# Pairing a minibinder with a strand of a DUF3000 domain-containing protein

The starting design is a 90-residue minibinder that lays its first strand alongside a strand of the target, a DUF3000 domain-containing protein. Every structure and binding outcome here is a computer prediction, not a measurement.

Target sequence: MASPSAAPEAFTRAVAGLRVDSPWSEILLEEITPPQKLAPYAFALSATVLRGEDEVASGRLILLHEPDGHEAWHGTLRLVTLITAELEADLATDPLLPAVAWSWLSDGLEHYAAAYTAIGGTVTQTASTRFGELAGPEPTADLEVRASWTPTSDDFGAHLRGWCAMLASTAGLPPPGVVSLSDRPRGVTTHRG

Starting binder: MKILEARRINVFDADDNGKYYIVTVQRIEEDGKIKFRLIFYLEDGKKIVDVPENVSAEEVKEIIKESFDEIGNPMVIGDLLSFIFDFIEN

Predicted complex (target, then binder):
């Protein structure tokens, strides 16, 4: 049953901006059913991040809209994300990793000029070790990022790209489409000593 | 005393001046019995609290609140509690 009551224009434009391709072919985006209880209008994407054939990270990006405004958001639109990743053994024990990972979000948003305010959240690093005959070869570890921020510009594609950059950093992917010319012998020096 | 398994969580709360909350939980066999050791990492040291296998969620929640000064984010308390009980209950 179609209703003539359409979603607000601001929400519809934001959704349209989020419906763009990831700059990384390794990041597979899919629209998913948004949560019904967080705001009057919601849109959701999921991401699967591949390295080769292996899924190494995943994410959800949720756009929330409250037309009457939301005090905590300092606005009417909010982006919310949950990112999870399996950590390589050397990162599992790095106590500074959560702060570094947090910086990947703001770095990604700013790199793509995705203007924002009211950014906040947590990064959780979990590591497990078994002893004795149950001991494994390496500690296992996971990273979880929970964040939200308020867009302050109309370019929601920039927010998608910044979010994808965050995912790429968690997965250790290089920048998209990079072709290094510095490896060529003529005209460029590339040796290390 | 024999440590069978340990699990560590490090929660970075960007909303609280980038404060870290670090807890290790150890499953320990002592005198044929299982107990759990909670290790809270503080700026000036660490706090160790041993709890029995049948500890309640309310007891652990209070231990978390008493161990860390002024957790400003209630979601952090919930995350730490879930982490500890996921480990205890296996």
């Amino acid at each position: 049953m179609a209703s003539p009551s359409a979603a607000p224009e601001a929400f519809t434009r934001a959704v349209a901006g989020l419906r763009v391709d990831s700059p990384w072919s390794e990041i597979l985006l899919e629209e998913i059913t948004p949560p019904q209880k967080l705001a009057p209008y919601a849109f959701a994407l999921s991401a699967t991040v591949l390295r080769g054939e292996d899924e190494v990270a995943s994410g959800r990006l949720i756009l929330l809209h409250e037309p009457d405004g939301h005090e905590a958001w300092h606005g009417t639109l909010r982006l919310v994300t949950l990112i999870t990743a399996e950590l390589e053994a050397d990162l599992a024990t790095d106590p500074l990793l959560p702060a570094v990972a947090w910086s990947w979000l703001s770095d990604g948003l700013e790199h793509y000029a995705a203007a924002y305010t009211a950014i906040g959240g947590t990064v959780t690093q979990t590591a497990s070790t078994r002893f004795g005959e149950l001991a494994g070869p390496e500690p296992t570890a996971d990273l979880e990022v929970r964040a939200s921020w308020t867009p302050t510009s109309d370019d929601f594609g920039a927010h998608l790209r910044g979010w994808c950059a965050m995912l790429a950093s968690t997965a250790g992917l290089p920048p998209p489409g990079v072709v290094s010319l510095s490896d060529r012998p003529r005209g460029v020096t590339t040796h290390r000593g | 005393m024999k440590i069978l398994e340990a699990r560590r969580i490090n929660v970075f709360d960007a909303d609280d001046n980038g404060k870290y909350y670090i807890v290790t939980v150890q499953r320990i066999e002592e005198d044929g019995k299982i107990k759990f050791r909670l290790i809270f990492y503080l700026e000036d040291g660490k706090k160790i609290v041993d709890v029995p296998e049948n500890v309640s969620a309310e007891e652990v929640k209070e231990i978390i609140k008493e161990s860390f000064d002024e957790i400003g984010n209630p979601m952090v308390i919930g995350d730490l509690l879930s982490f500890i009980f996921d480990f205890i209950e296996n």

Backbone hydrogen bonds join the even-numbered binder residues from Leu4 to Ala14 to the target strand, from Phe131 back to Gly121. Binder Phe12 sits in a pocket formed by target Pro98, Ala99, Trp102 and Val123. From the binder's second helix, Asp79 reaches target Arg146 and Phe83 rests on target Thr126. Each variant is compared with the template, meaning the best design so far.

## The paired strand and the loop after it

Ile9Thr + Phe12His changes an isoleucine lying against target Thr124 and the phenylalanine in the pocket. Predicted binding is weaker. Thr9 hydrogen bonds to target Gln125 and Thr126, but His12 no longer reaches target Ala99 or Trp102, so a smaller, more polar ring may fill the pocket poorly.

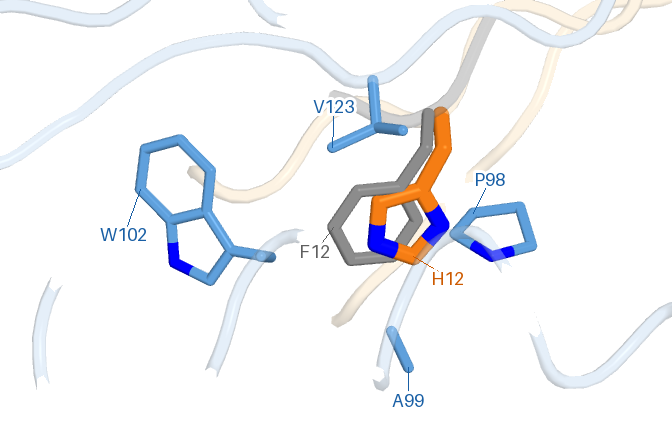
Phe12His, with the old side chain in gray, the new one in orange, and target Pro98, Ala99, Trp102 and Val123 in blue. In every panel, a dashed line is a polar contact in that particular model; only those that persist from model to model count as bonds in the text.

In Glu5Leu + Arg8Gly, the original glutamate touches target Arg130 and the arginine pairs through its backbone with target Ala127. Computed binding goes down. Both contacts survive and so offer no explanation, though glycine's flexibility or the loss of a negative charge near Arg130 could contribute.

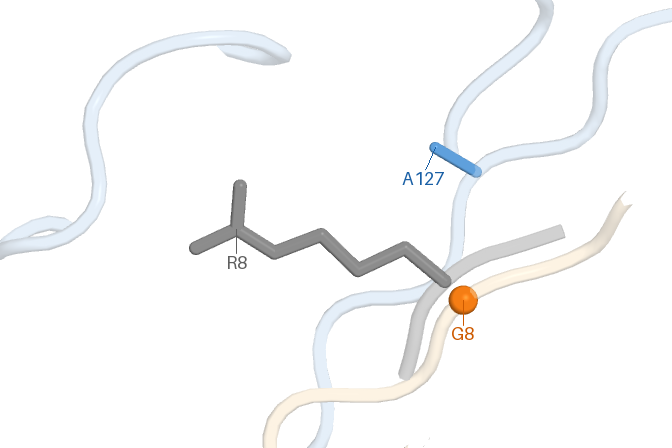
Arg8Gly beside target Ala127.

Ile3Thr + Asp13Phe replaces residues that rest on target Phe131 and Thr122, respectively. This is a far poorer predicted binder. It cannot be placed reliably on the target, leaving no contacts from which to judge either substitution.

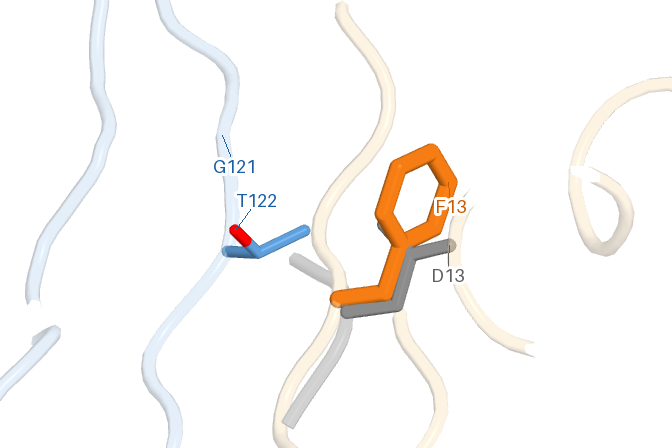
Asp13Phe with target Gly121 and Thr122.

Binder Val11 touches target Thr122, while Ala14 meets target Trp102 and pairs with the Gly121 backbone. With Val11Leu + Ala14Met, predicted binding is essentially unchanged. Both larger residues keep those contacts, suggesting room for extra length but little reward for it.

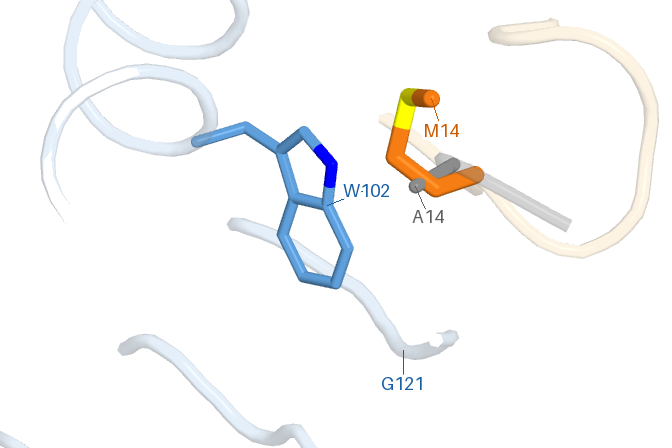
Ala14Met next to target Trp102 and Gly121.

Phe12Val + Asp13Leu alters the pocket residue and its neighbor, which lies on target Thr122. Computed binding drops sharply, and no dependable bound arrangement emerges. Valine is plausibly too short for the pocket, but this is also another large loss involving Asp13, so either change could be responsible.

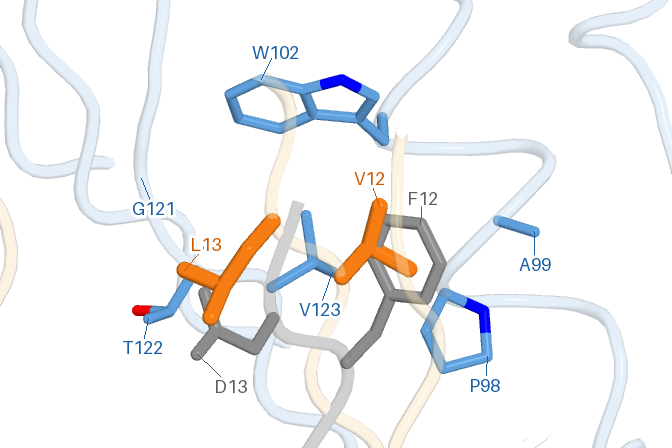
Phe12Val + Asp13Leu with target Pro98, Ala99, Trp102 and Gly121 to Val123.

Asp15Arg + Tyr20Ile replaces a loop aspartate that touches target Gly120 and hydrogen bonds to the Gly121 backbone, along with a second-strand tyrosine on target Pro98. Predicted binding stays about level. The new residues only graze the target, while binder Met75 and Asp79 gain contacts. The original interactions may be dispensable, or the helix may compensate.

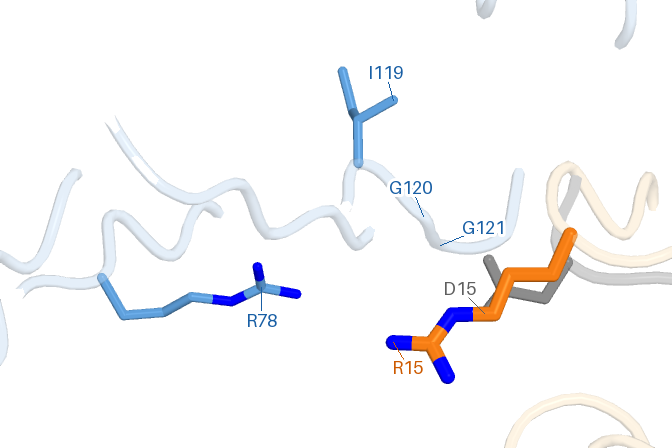
Asp15Arg near target Arg78, Ile119, Gly120 and Gly121.

## The pocket and its strand neighbors

Arg7Ser + Phe12Trp shortens a residue hydrogen bonded to target Ser128 and enlarges the ring in the pocket. Predicted binding is much stronger, and this variant becomes the template. Ser7 keeps the Ser128 bond and adds one to the target Ala127 backbone. Trp12 meets the same pocket residues as phenylalanine, perhaps covering them more fully. On the binder helix, Met75 settles against target Gly121 and Arg146, and Asp79 bonds to target Thr122. The gain belongs to the pair, since neither substitution is tested alone.

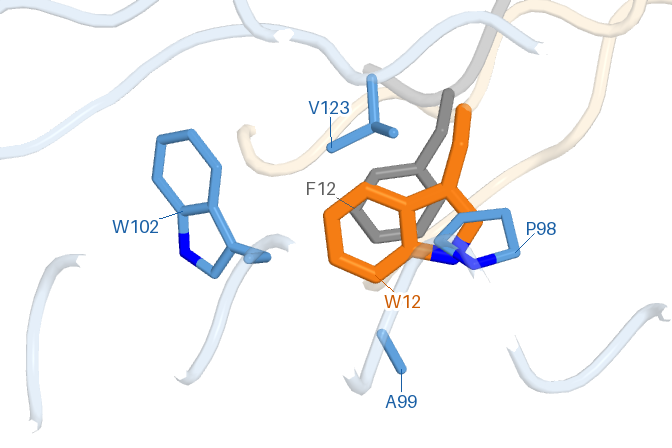
Phe12Trp among target Pro98, Ala99, Trp102 and Val123.

Arg8Val + Ala14Thr changes the backbone partners of target Ala127 and Gly121, the alanine also touching target Trp102. Predicted binding is greatly reduced. Val8 adds contact with Ala127 and Thr14 adds a hydrogen bond to Gly121, yet binder Asp15 loses its hold on target Gly120 and Gly121, and Ser7 loses its Ala127 bond. Threonine branches close to the backbone, which may disturb the loop.

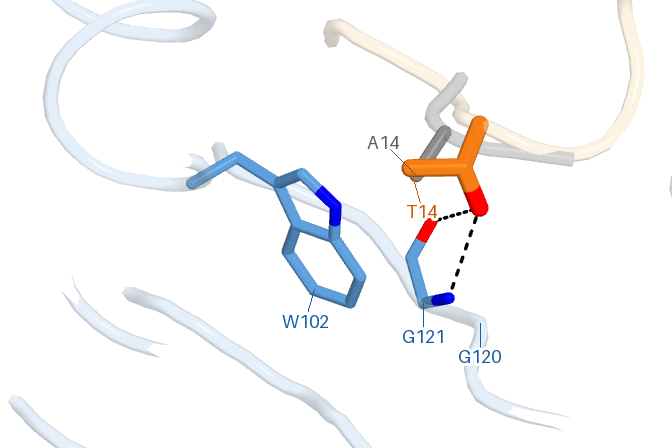
Ala14Thr with target Trp102, Gly120 and Gly121.

Trp12Tyr + Met75Asp swaps the pocket ring and a helix methionine lying across target Gly121, Thr122 and Arg146. The result is a poorer predicted binder. Tyr12 retains the pocket contacts, whereas Asp75 finds no stable partner, and binder Val11 and Asp79 also lose contacts. Despite the nearby arginine, this patch may prefer a long nonpolar side chain to a short acid that is costly to strip of water.

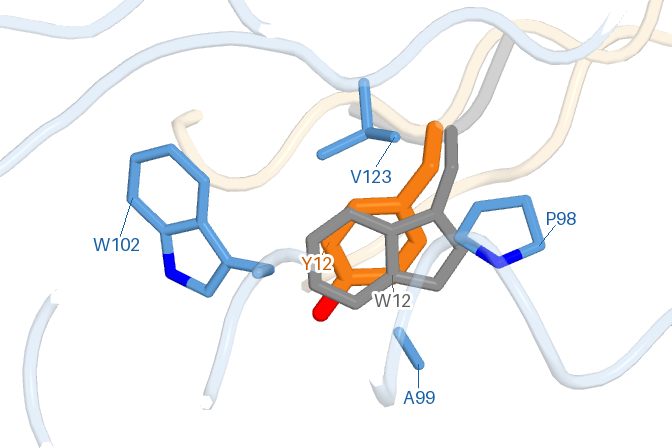
Trp12Tyr among target Pro98, Ala99, Trp102 and Val123.

In the template, Glu5 forms a salt bridge with target Arg130, and Arg8 still pairs with target Ala127. Glu5His + Arg8Phe sends computed binding far down. His5 touches Arg130 and bonds to target Ser128, and Phe8 leans on target Gln125, but the salt bridge is gone and binder Ser7, Val11 and Met75 lose contacts. The new interactions apparently cannot make up the difference.

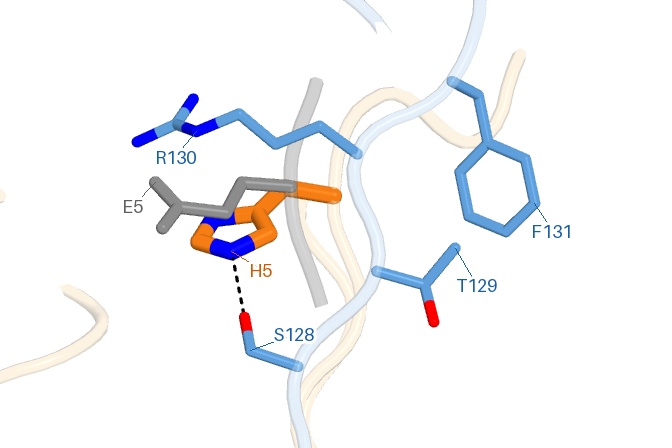
Glu5His alongside target Ser128, Thr129, Arg130 and Phe131.

Ser7Arg + Arg8His changes the serine bonded to target Ala127 and Ser128, plus the arginine paired with Ala127. Predicted binding hardly moves. Arg7 bonds to Ser128, and His8 preserves the backbone pairing. Because the starting arginine returns at no apparent cost, Trp12 looks the likelier source of the earlier gain, although His8 clouds the comparison.

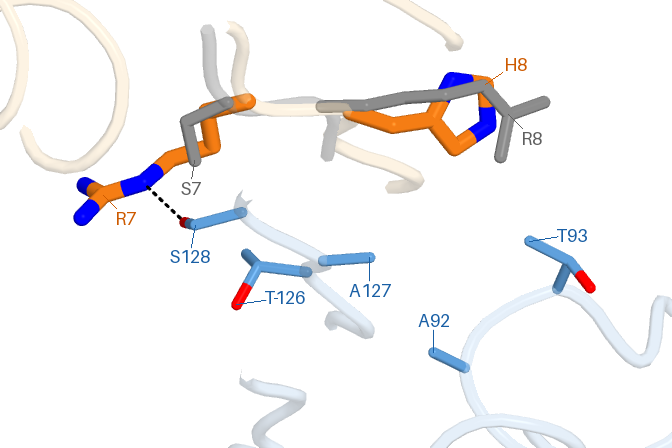
Ser7Arg + Arg8His near target Ala92, Thr93 and Thr126 to Ser128.

Val11Gln + Ala14Val replaces the valine on target Thr122 and Thr124 and the alanine against target Trp102. Predicted binding is much weaker. Gln11 makes only glancing contact, and although Val14 stays against Trp102, binder Asp15 and Asp79 lose hydrogen bonds. Since threonine and valine at position 14 both accompany large losses while methionine is tolerated, beta branching may matter more than size. Losing the nonpolar Val11 could hurt as well.

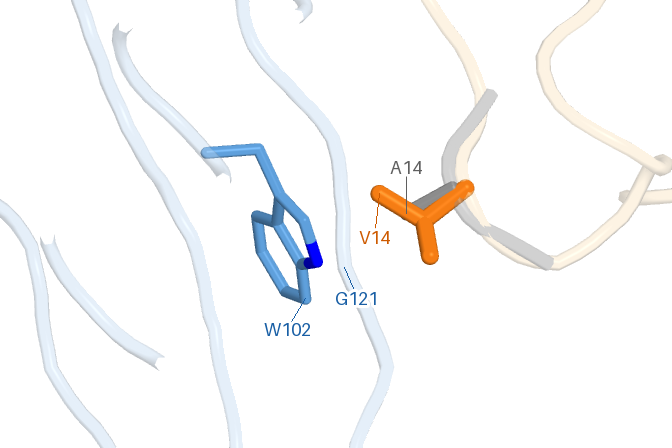
Ala14Val beside target Trp102 and Gly121.

Asn10Gln + Asp15Glu adds a methylene to each of two residues, hydrogen bonded to target Gln125 and Gly121, respectively. Computed binding holds about steady. The same contacts form, probably because the amide and carboxylate can still reach their partners.

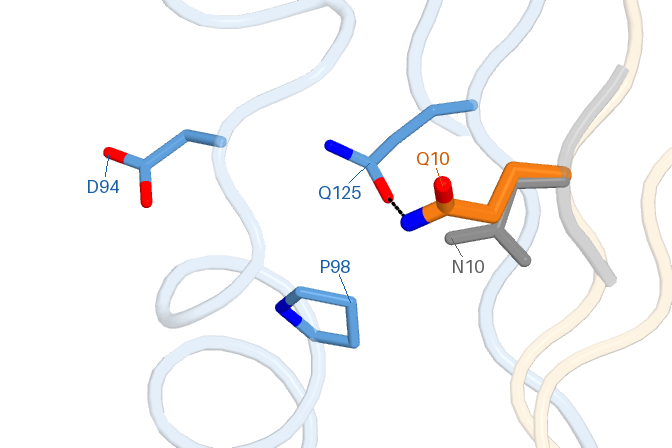
Asn10Gln with target Asp94, Pro98 and Gln125.

## The binder helix and the face of the target sheet

Arg8Leu + Asp79Asn changes the backbone partner of target Ala127 and an aspartate that bonds to target Thr122, touches Thr124 and forms a salt bridge with Arg146. Predicted binding is reduced. Leu8 keeps the backbone pairing, but neutral Asn79 merely brushes the target. The missing salt bridge is a reasonable explanation, though leucine may share the blame.

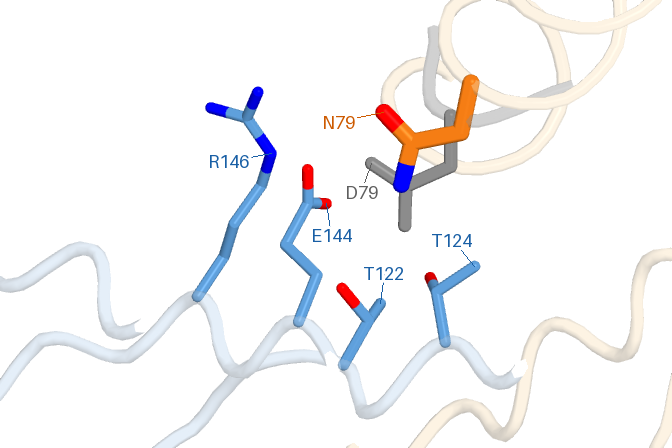
Asp79Asn facing target Thr122, Thr124, Glu144 and Arg146.

Trp12Tyr + Phe83Lys changes the pocket tryptophan and the helix phenylalanine on target Thr126. The pair is predicted to improve binding and becomes the template. Tyr12 keeps the pocket contacts, while Lys83 lies along target Thr124 and forms salt bridges with target Asp142 and Glu144. Tyr12 also appears in the weaker Met75Asp variant, so the difference between those designs lies in the helix. Lysine plausibly helps by complementing an acidic patch, and whether tyrosine itself beats tryptophan remains open.

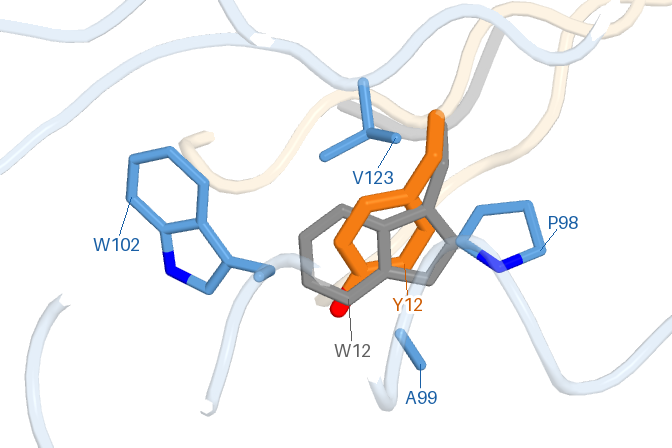
Trp12Tyr surrounded by target Pro98, Ala99, Trp102 and Val123.

Ser7Arg + Phe85Leu replaces the serine bonded to target Ser128 and a helix residue with no lasting target contact. Predicted binding is about the same, so the template stays. Arg7 maintains the hydrogen bond, and Leu85 likewise has no steady partner. Binder Lys83 gains contact with target Thr126 and loses its bridge to Asp142, hinting that the Glu144 bridge may suffice.

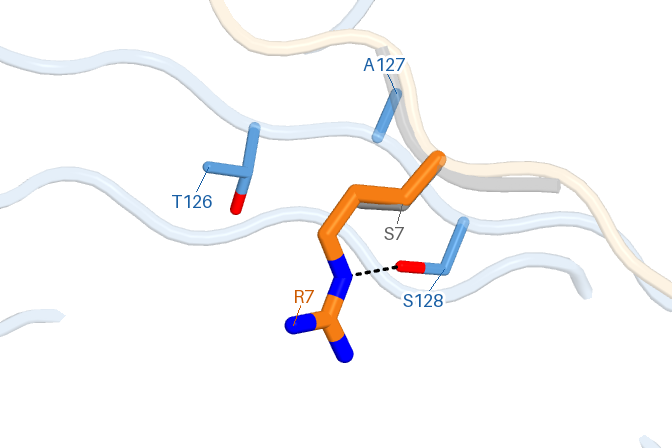
Ser7Arg beside target Thr126, Ala127 and Ser128.

## What this target wants from a binder

The best design carries Arg7Ser + Phe12Tyr + Phe83Lys relative to the start. It is a far better predicted binder, with a confidently modelled interface.

Final binder: MKILEASRINVYDADDNGKYYIVTVQRIEEDGKIKFRLIFYLEDGKKIVDVPENVSAEEVKEIIKESFDEIGNPMVIGDLLSKIFDFIEN

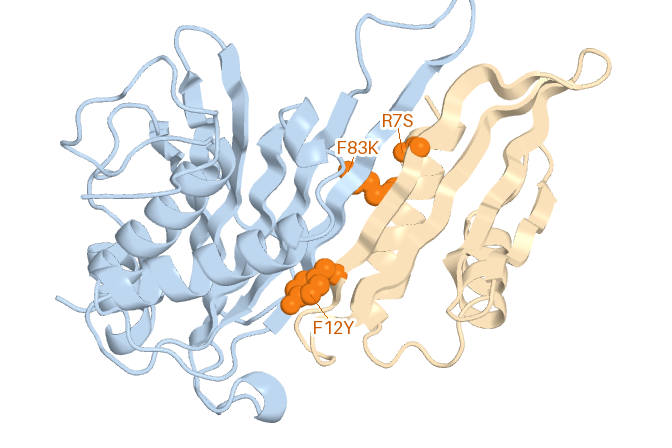
The final complex, with the target in pale blue, the binder in pale orange and the side chains that differ from the start as orange spheres.

The predictions favor a binder strand paired along target Gly121 to Phe131, with a large aromatic residue, tryptophan or tyrosine, at binder position 12 in the pocket beside target Trp102. On the binder helix, they favor nonpolar Met75, acidic Asp79 opposite target Arg146, and basic Lys83 opposite target Asp142 and Glu144. Along the binder strand and loop, they support keeping Glu5 for target Arg130, arginine or histidine at 8, valine or leucine at 11, Asp13, and alanine or methionine at 14. Binder positions 7, 10 and 15 accept the polar alternatives tried.

Because the substitutions come in pairs, each preference is an inference. With that caveat, the predictions argue against a smaller residue at binder position 12, beta branching at 14, a hydrophobic residue at 8 or 13, glycine at 8, an acid at 75, and removing the negative charge at 5 or 79.